A protein surface that mixes charged groups with exposed nonpolar ones poses a chemical problem for a binder, which must cover the nonpolar patches while replacing the water stripped from their polar neighbours. The site considered here, on a DivIVA domain-containing protein from Catenulispora, was of this kind, and the binder was a 71-residue minibinder. All structures and outcomes were computed by comparing predicted complexes, and none was measured.

Target sequence: MDMADETARDLADWLLQEHARLPKRRYGSRRYVATDVIAFVGEVAARLYRGDLPETSWVRTTRFRTTTDLHSGYRMQPADELLSELQGRLAVARGGTDLAPGATTMIMRTERAGFRTTRNGGYDFQEVDMFLDQVIETLSQGQRPGAVPTFTRSRRGYATRDVDAFAEELRAYGSADPDYMSGP

Starting binder sequence: QRVNYADYEIRVSYRGREETLSREILEEINARYPDIPPKTYGSQVRLVKRYFFEVYDIPADEITVELRRLR

Backbone model:
């Protein structure tokens, strides 16, 4: 048994253990449909037990159906945190860039960011979208997010309150852990 | 780490209607916004919402856009 196969199996064991600990609910707020999460975790684990390391982009772009009905589902925050940790561990196992704590979570939040639209003065659509793409690229390279630019105002654009709230999340993340950036 | 459209279908839900966007509509969206094509899942969702907002006057909070993996 070589070290690469042992590493992949250890990662699979970790994933299944953490998945078993994820909180479930049958009621209340929006939840991920349990069968979607179970199927995805099962496929990742199966590939890892074969010594096949999935690409981190597959984990990052995977989406689960959500439900508010009386069906068992996983609470979204803890599930997202597990997926973020899985991405980081996969990146290391694949010999890639070691990301900061919280970087994969911030990448996923940026991927999922949505803003209301307005006709009464907002931030330019293209400038905001380009910035979000740059955030994802920068964090994927193991770097801190850059400064949030001053967006051009446009009659039709993203609601400034929504964009400003997200920008504050990015600034808080960027100031939180000066010790992380030892990796490439 | 770019989203590959060939791997996804795009479904929209608005005003009681659900549909999968045709390739023709996706091409029209890309032609309408030629400057920087979306590089991520999120920017693709937002671009579709922008299209429906600008062309059909549907606010972003009245439309749900979901990229569903074809595999």
């Amino acid at each position: 048994m070589d070290m690469a196969d042992e590493t992949a199996r250890d990662l699979a064991d970790w994933l299944l253990q953490e998945h078993a600990r994820l909180p479930k609910r049958r009621y209340g707020s929006r939840r991920y449909v349990a069968t979607d999460v179970i199927a995805f975790v099962g496929e990742v684990a199966a590939r890892l037990y074969r010594g096949d390391l999935p690409e981190t982009s597959w984990v990052r772009t995977t989406r689960f159906r959500t439900t508010t009905d009386l069906h068992s589902g996983y609470r979204m925050q803890p599930a997202d945190e597990l997926l973020s940790e899985l991405q980081g561990r996969l990146a290391v196992a694949r010999g890639g860039t070691d990301l900061a704590p919280g970087a994969t979570t911030m990448i996923m939040r940026t991927e999922r960011a949505g803003f209301r639209t307005t006709r009464n003065g907002g931030y330019d659509f293209q400038e905001v979208d380009m910035f979000l793409d740059q955030v994802i690229e920068t964090l994927s390279q193991g770097q801190r997010p850059g400064a949030v630019p001053t967006f051009t105002r446009s009659r039709r654009g993203y609601a400034t309150r929504d964009v400003d709230a997200f920008a504050e999340e990015l600034r808080a993340y960027g100031s939180a852990d000066p010790d992380y950036m030892s990796g490439p | 780490q770019r989203v590959n459209y060939a791997d996804y279908e795009i479904r929209v839900s608005y005003r009681g209607r659900e549909e999968t966007l045709s390739r023709e509509i996706l091409e029209e969206i890309n032609a309408r916004y030629p400057d920087i094509p979306p590089k991520t899942y999120g920017s693709q969702v937002r671009l579709v919402k922008r299209y429906f907002f600008e062309v059909y006057d549907i606010p972003a909070d009245e439309i749900t856009v979901e990229l569903r993996r074809l595999r």

In the starting model, the binder's second helix lay across the site. Its first residues and the preceding loop met the target's E111 and the helix carrying F125, Q126, D129, M130 and D133. Its far end and the following loop met a target loop running from R116 to R119. Each design was compared with the incumbent, the best design up to that point.

## Design 1: F53E

Once F53E was made, the predicted interaction with the target was severely undermined. F53, in the binder's second helix, had rested against the target's T117, T118, R119 and F125, whereas the mutant could not be placed with confidence. Glutamate probably lacked the nonpolar surface to cover this patch and was costly to strip of water. The starting design remained the incumbent.

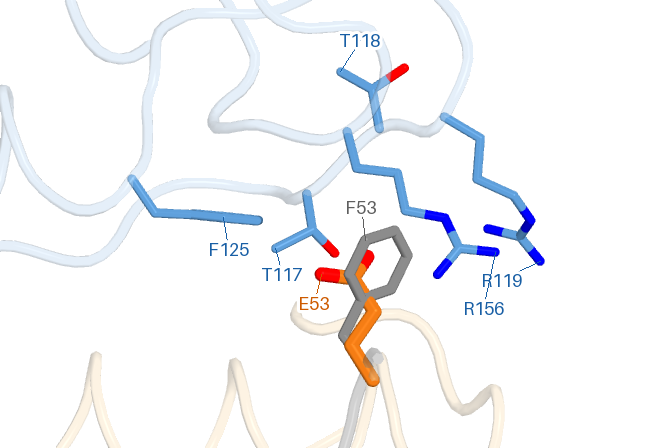
F53E laid onto the earlier pose near target T117, T118, R119, F125 and R156, with the old side chain gray, the new one orange and target residues blue. Dashes in these pictures mark polar contacts in a single prediction; some don't hold up in repeat predictions, and the text doesn't count them.

## Design 2: D61E

The D61E variant's predicted affinity was higher than the incumbent's. In the loop after the binder's second helix, D61 had lain against the target's R116. Glutamate kept that contact and added a hydrogen bond to the backbone of target T117, plausibly because the extra methylene extended the carboxylate's reach. D61E was carried forward.

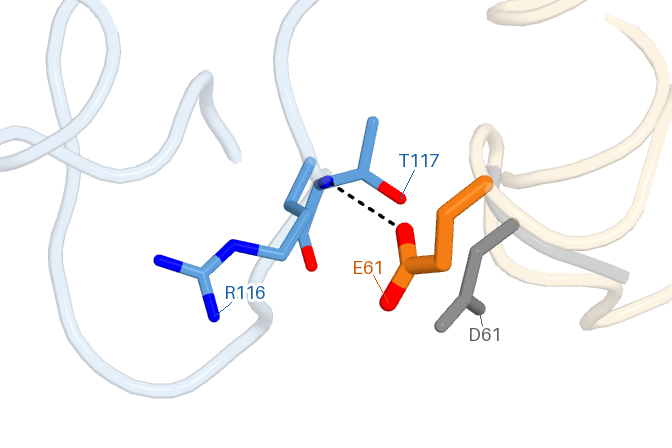
D61E beside target R116 and T117.

## Design 3: A60I

Relative to the incumbent, A60I greatly weakened the modelled association. The binder's loop residue A60 had nestled against target T117 and hydrogen-bonded to it through its own backbone. With isoleucine, no reliable pose emerged, suggesting that a bulky, branched side chain prevented so close an approach. Alanine was retained.

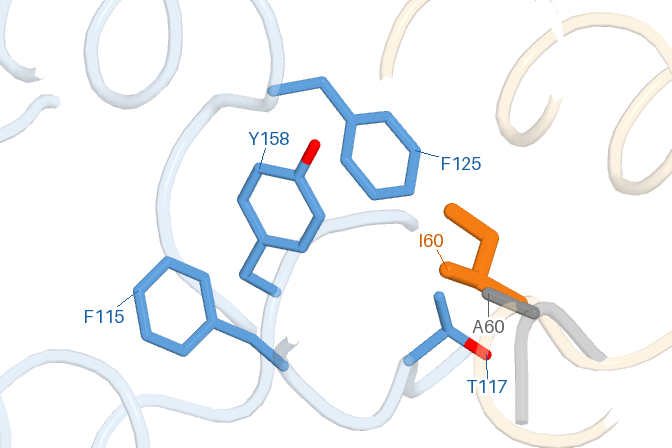
A60I among target F115, T117, F125 and Y158.

## Design 4: I36Y

With I36Y adopted, the target was expected to be held more tightly. I36, in the loop before the binder's second helix, had touched only Q126 of the target. Tyrosine extended along the target helix over Q126, D129 and M130 and hydrogen-bonded to D133. A broad ring with a polar tip apparently suited this mixed surface, although the binder's Y41 lost its packing against target R63. This design became the incumbent.

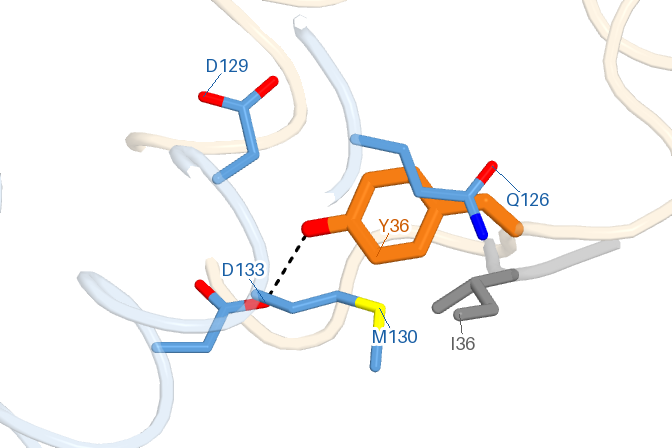
I36Y with target Q126, D129, M130 and D133.

## Design 5: Y41F

Given Y41F, the model expected diminished binding. At the start of the binder's second helix, phenylalanine still lay against target T61 but lacked tyrosine's backbone hydrogen bond to target E111. The binder's T40 and S43 also lost their hydrogen bonds to target D133, while its R46 gained a salt bridge there and stopped packing on target D129. The hydroxyl may have helped seat the helix indirectly, and tyrosine was kept.

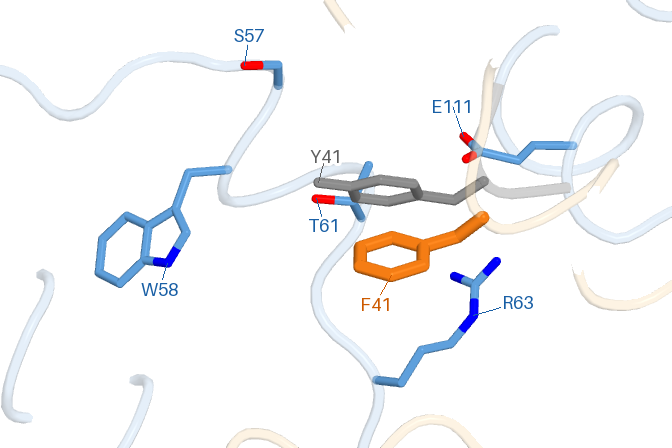
Y41F near target W58, T61, R63 and E111.

## Design 6: D35S

According to the prediction, the D35S variant bound about as well as the incumbent. The binder's loop residue D35 had only grazed target Q126, and serine formed a hydrogen bond to it. An exposed bond of this kind may do little more than replace one to water. The mutation was not adopted.

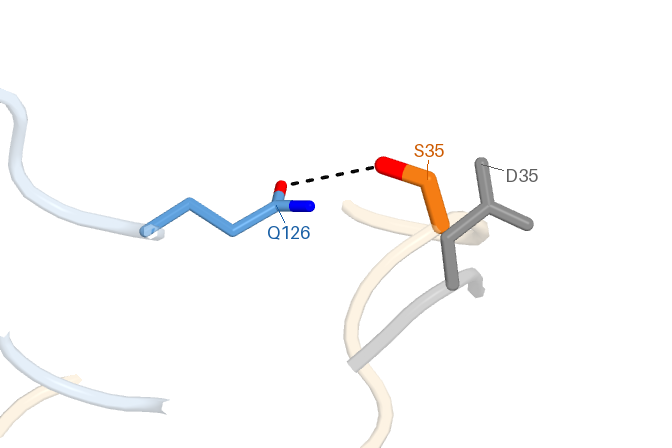
D35S beside target Q126, with the old binder laid onto the new pose.

## Design 7: V45D, A60Q and R68E

Once V45D, A60Q and R68E were made together, the predicted interaction was badly undermined. Position 45 in the binder's second helix, previously without a steady contact, formed a salt bridge to target R63. E68, in the third strand, removed a positive charge from beside target R65. However, the pose shifted, and both Q60 and the binder's E61 lost their hydrogen bonds to target T117. Crowding at position 60 would agree with A60I, but the mutations' effects could not be separated. All were discarded.

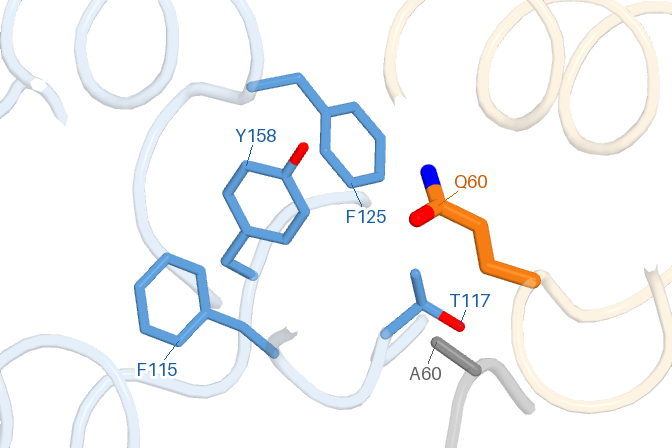
A60Q among target F115, T117, F125 and Y158.

## Design 8: R11T

The R11T variant's computed affinity was essentially that of the incumbent. Neither arginine nor threonine at this position in the binder's first strand made steady contact with the target, which probably explained the indifference. R11 stayed.

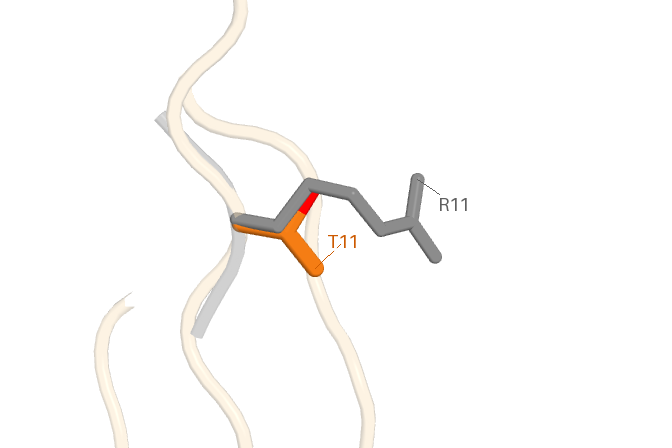
R11T, with the old binder laid onto the new pose and no target residue close enough to draw.

## Design 9: P38K

Relative to the incumbent, P38K weakened the predicted association. Lysine, like proline, barely reached target D133 from this binder loop, but its neighbours rearranged. The binder's Y36 exchanged its contacts with target M130 and D133 for packing on F125 and a hydrogen bond to D129, and the backbone of binder D35 bonded to target Q126. Proline's rigidity may have held the loop in a more useful shape, and it was retained.

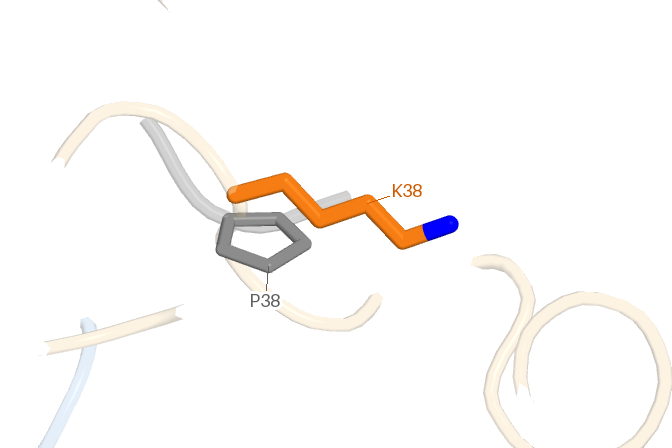
P38K, with no target residue close enough to draw.

## Design 10: P59Q

With P59Q in place, the target was expected to be held about equally tightly. The binder's P59, in the loop after the second helix, had merely brushed target T117. Glutamine hydrogen-bonded to that residue, but the binder's E61 lost its bond to the T117 backbone, so gain and loss may have cancelled. The incumbent stood.

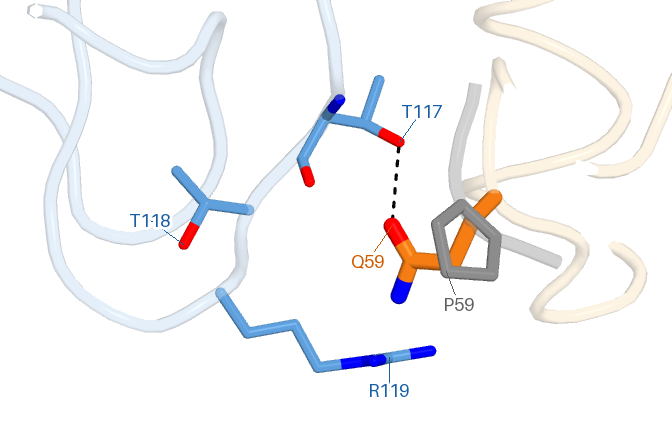
P59Q near target T117, T118 and R119.

## Design 11: Y36R, T40S and S43N

Given Y36R, T40S and S43N, the model expected poorer binding. The binder's R36 formed a salt bridge with target D133 and still touched M130, but gave up tyrosine's packing on Q126 and D129. S40 and N43 preserved their predecessors' hydrogen bonds to D133, and N43 also lay against target D129 and bonded to its backbone. The added polar contacts perhaps failed to compensate for the missing ring, although no mutation was isolated. None was kept.

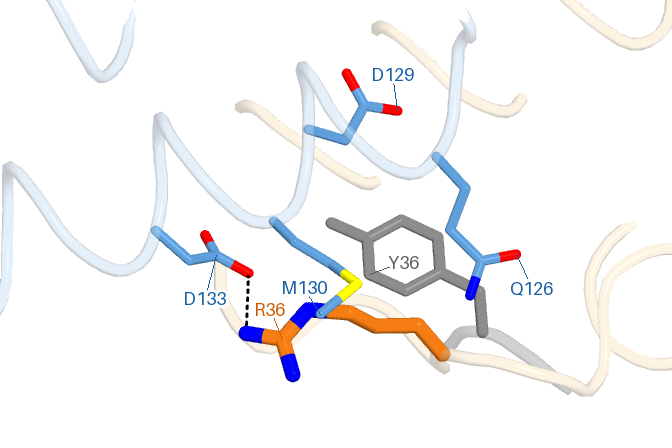
Y36R with target Q126, D129, M130 and D133.

## Design 12: F53E

According to the prediction, F53E, now made in the incumbent carrying D61E and I36Y, bound far worse than that incumbent. The binder's phenylalanine had been touching target R156 as well as T117, T118, R119 and F125, and glutamate again left the pose uncertain. The nearby arginines apparently could not make a carboxylate a substitute for the ring. F53 was retained.

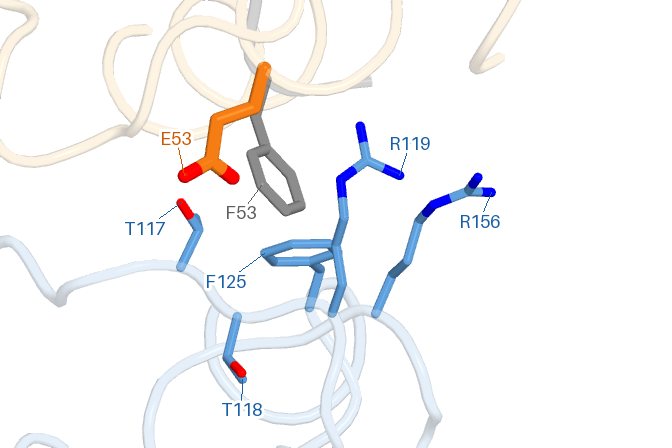
F53E laid onto the earlier pose near target T117, T118, R119, F125 and R156.

## Design 13: E61D

Once the reversion E61D was made, the predicted interaction was roughly preserved. The binder's shorter side chain lost the hydrogen bond to the backbone of target T117 and scarcely touched R116, and the pose shifted. These losses did not explain the unchanged outcome, and glutamate's earlier advantage may have depended on the surrounding sequence or pose. E61 stayed.

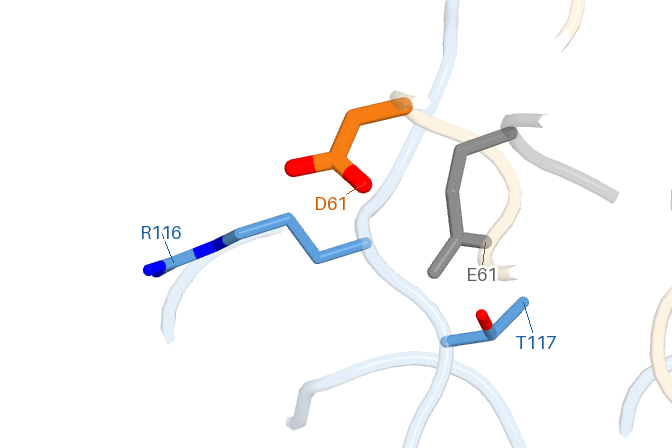
E61D beside target R116 and T117.

## Design 14: P59V

The P59V variant's modelled affinity was lower than the incumbent's. Valine made only glancing contact with target T117 and R119. The binder's A60 moved its packing from target T117 to R116, and its E61 and S43 lost their hydrogen bonds to target T117 and D133, respectively. Unlike glutamine, valine offered no replacement bond, and its branching may have distorted the loop. Proline was kept.

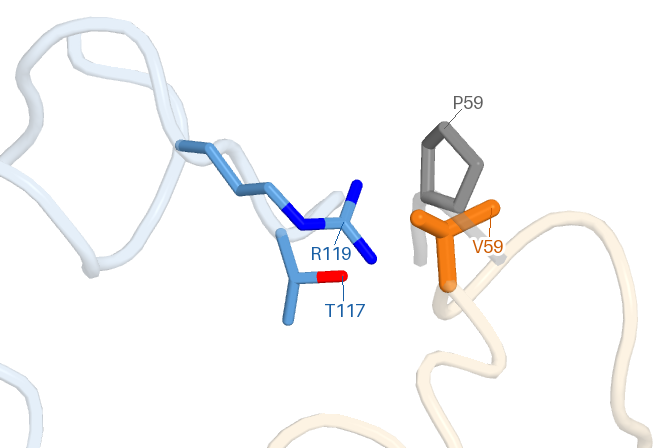
P59V near target T117 and R119.

## Design 15: Y36R, K39L and E61D

Relative to the incumbent, the combination of Y36R, K39L and E61D weakened the computed association. The binder's R36 traded all of tyrosine's contacts for a salt bridge to target D129. In the same loop, L39 lacked the backbone hydrogen bond that K39 had made to target D133. The binder's D61 touched target R116 but no longer bonded to T117. Since E61D alone had been neutral, suspicion fell on the other two mutations, without distinguishing between them. The incumbent stood.

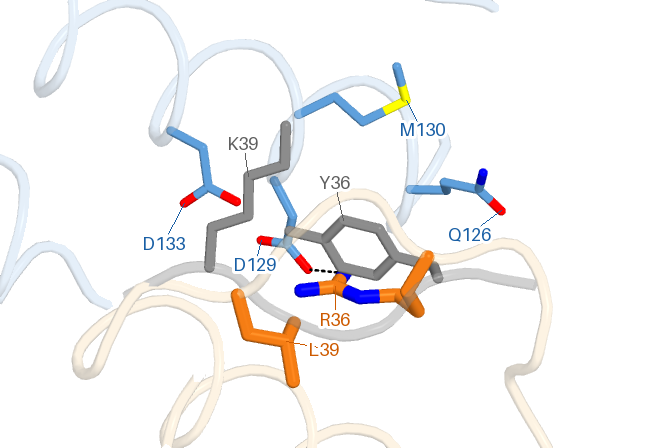
Y36R and K39L with target Q126, D129, M130 and D133.

## Design 16: A31S, P34A and D35S

With A31S, P34A and D35S adopted, the target was expected to be held more tightly. Position 31 in the binder's first helix and position 34 in the following loop made no steady target contact before or after. S35 hydrogen-bonded to target Q126, while the binder's Y36 stopped packing on target D129. D35S alone had been neutral, so the contacts did not account for the gain, which may have reflected a subtle change in loop shape. All three mutations were carried forward.

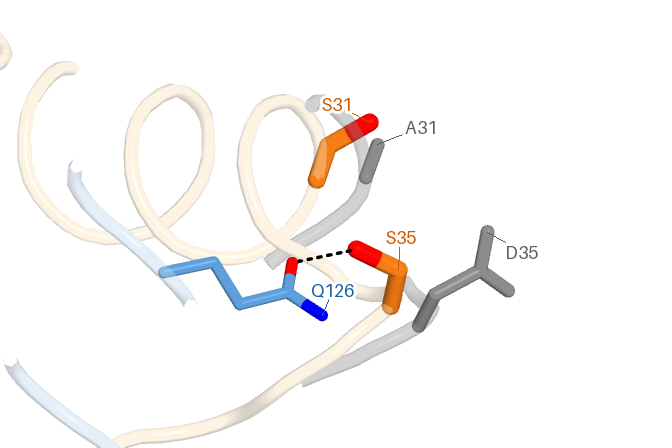
D35S and A31S, shown with target Q126.

## Design 17: S35N

Given S35N, the model expected essentially unaltered binding. Asparagine in this binder loop lost serine's hydrogen bond to target Q126 and made only faint contact with it, again suggesting that the bond contributed little. Serine was retained.

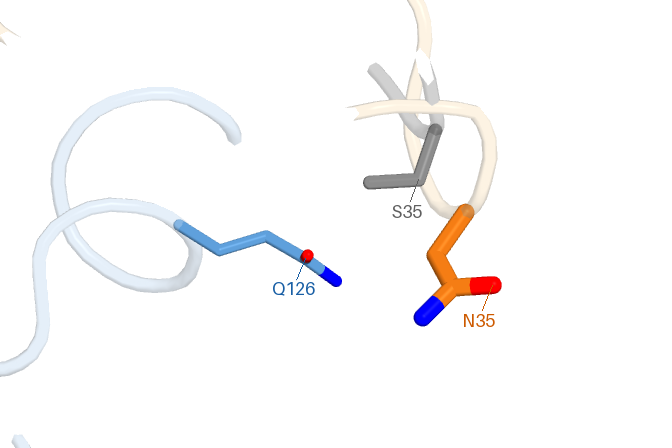
S35N beside target Q126.

## What the predictions favored

Design 16 was the best overall, differing from the start by A31S, P34A, D35S, I36Y and D61E. Its predicted binding was far better than the starting design's, and its interface was modelled with confidence.

Final binder sequence: QRVNYADYEIRVSYRGREETLSREILEEINSRYASYPPKTYGSQVRLVKRYFFEVYDIPAEEITVELRRLR

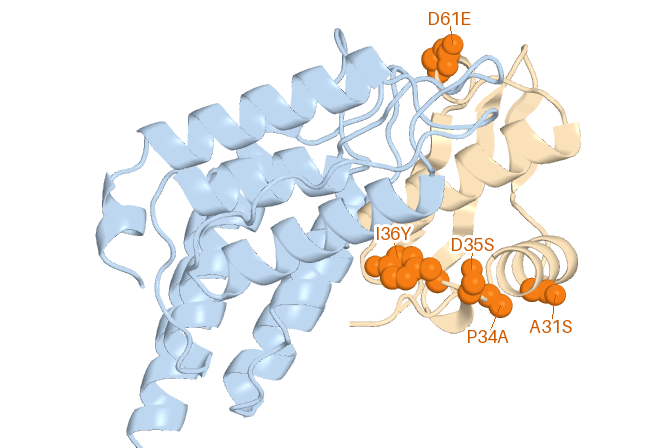
The final complex, with the target pale blue, the binder pale orange and side chains that differ from the start as orange spheres.

At the target's T117 loop, the predictions favored an aromatic ring at binder position 53, reaching across to target F125, and a small residue at binder position 60. Glutamate at binder position 61 helped when introduced, though aspartate later served about as well. The binder's D57, never varied, paired with target R119.

Along the target helix, they favored tyrosine at binder position 36, covering target Q126 and M130 and bonding to D133. That aspartate also received hydrogen bonds from the binder's T40, S43 and K39 backbone, while the untested binder R46 formed a salt bridge with target D129. At binder position 41, tyrosine was preferred to phenylalanine. Binder positions 11 and 35 tolerated the substitutions tried.

The changes to avoid, on these predictions, were an acid in place of the binder's F53, branched bulk at its position 60, and lysine or valine in place of its loop prolines P38 and P59, respectively. Arginine at binder position 36 was also suspect, though tested only in combination. New salt bridges did not rescue designs that had given up close packing or backbone hydrogen bonds.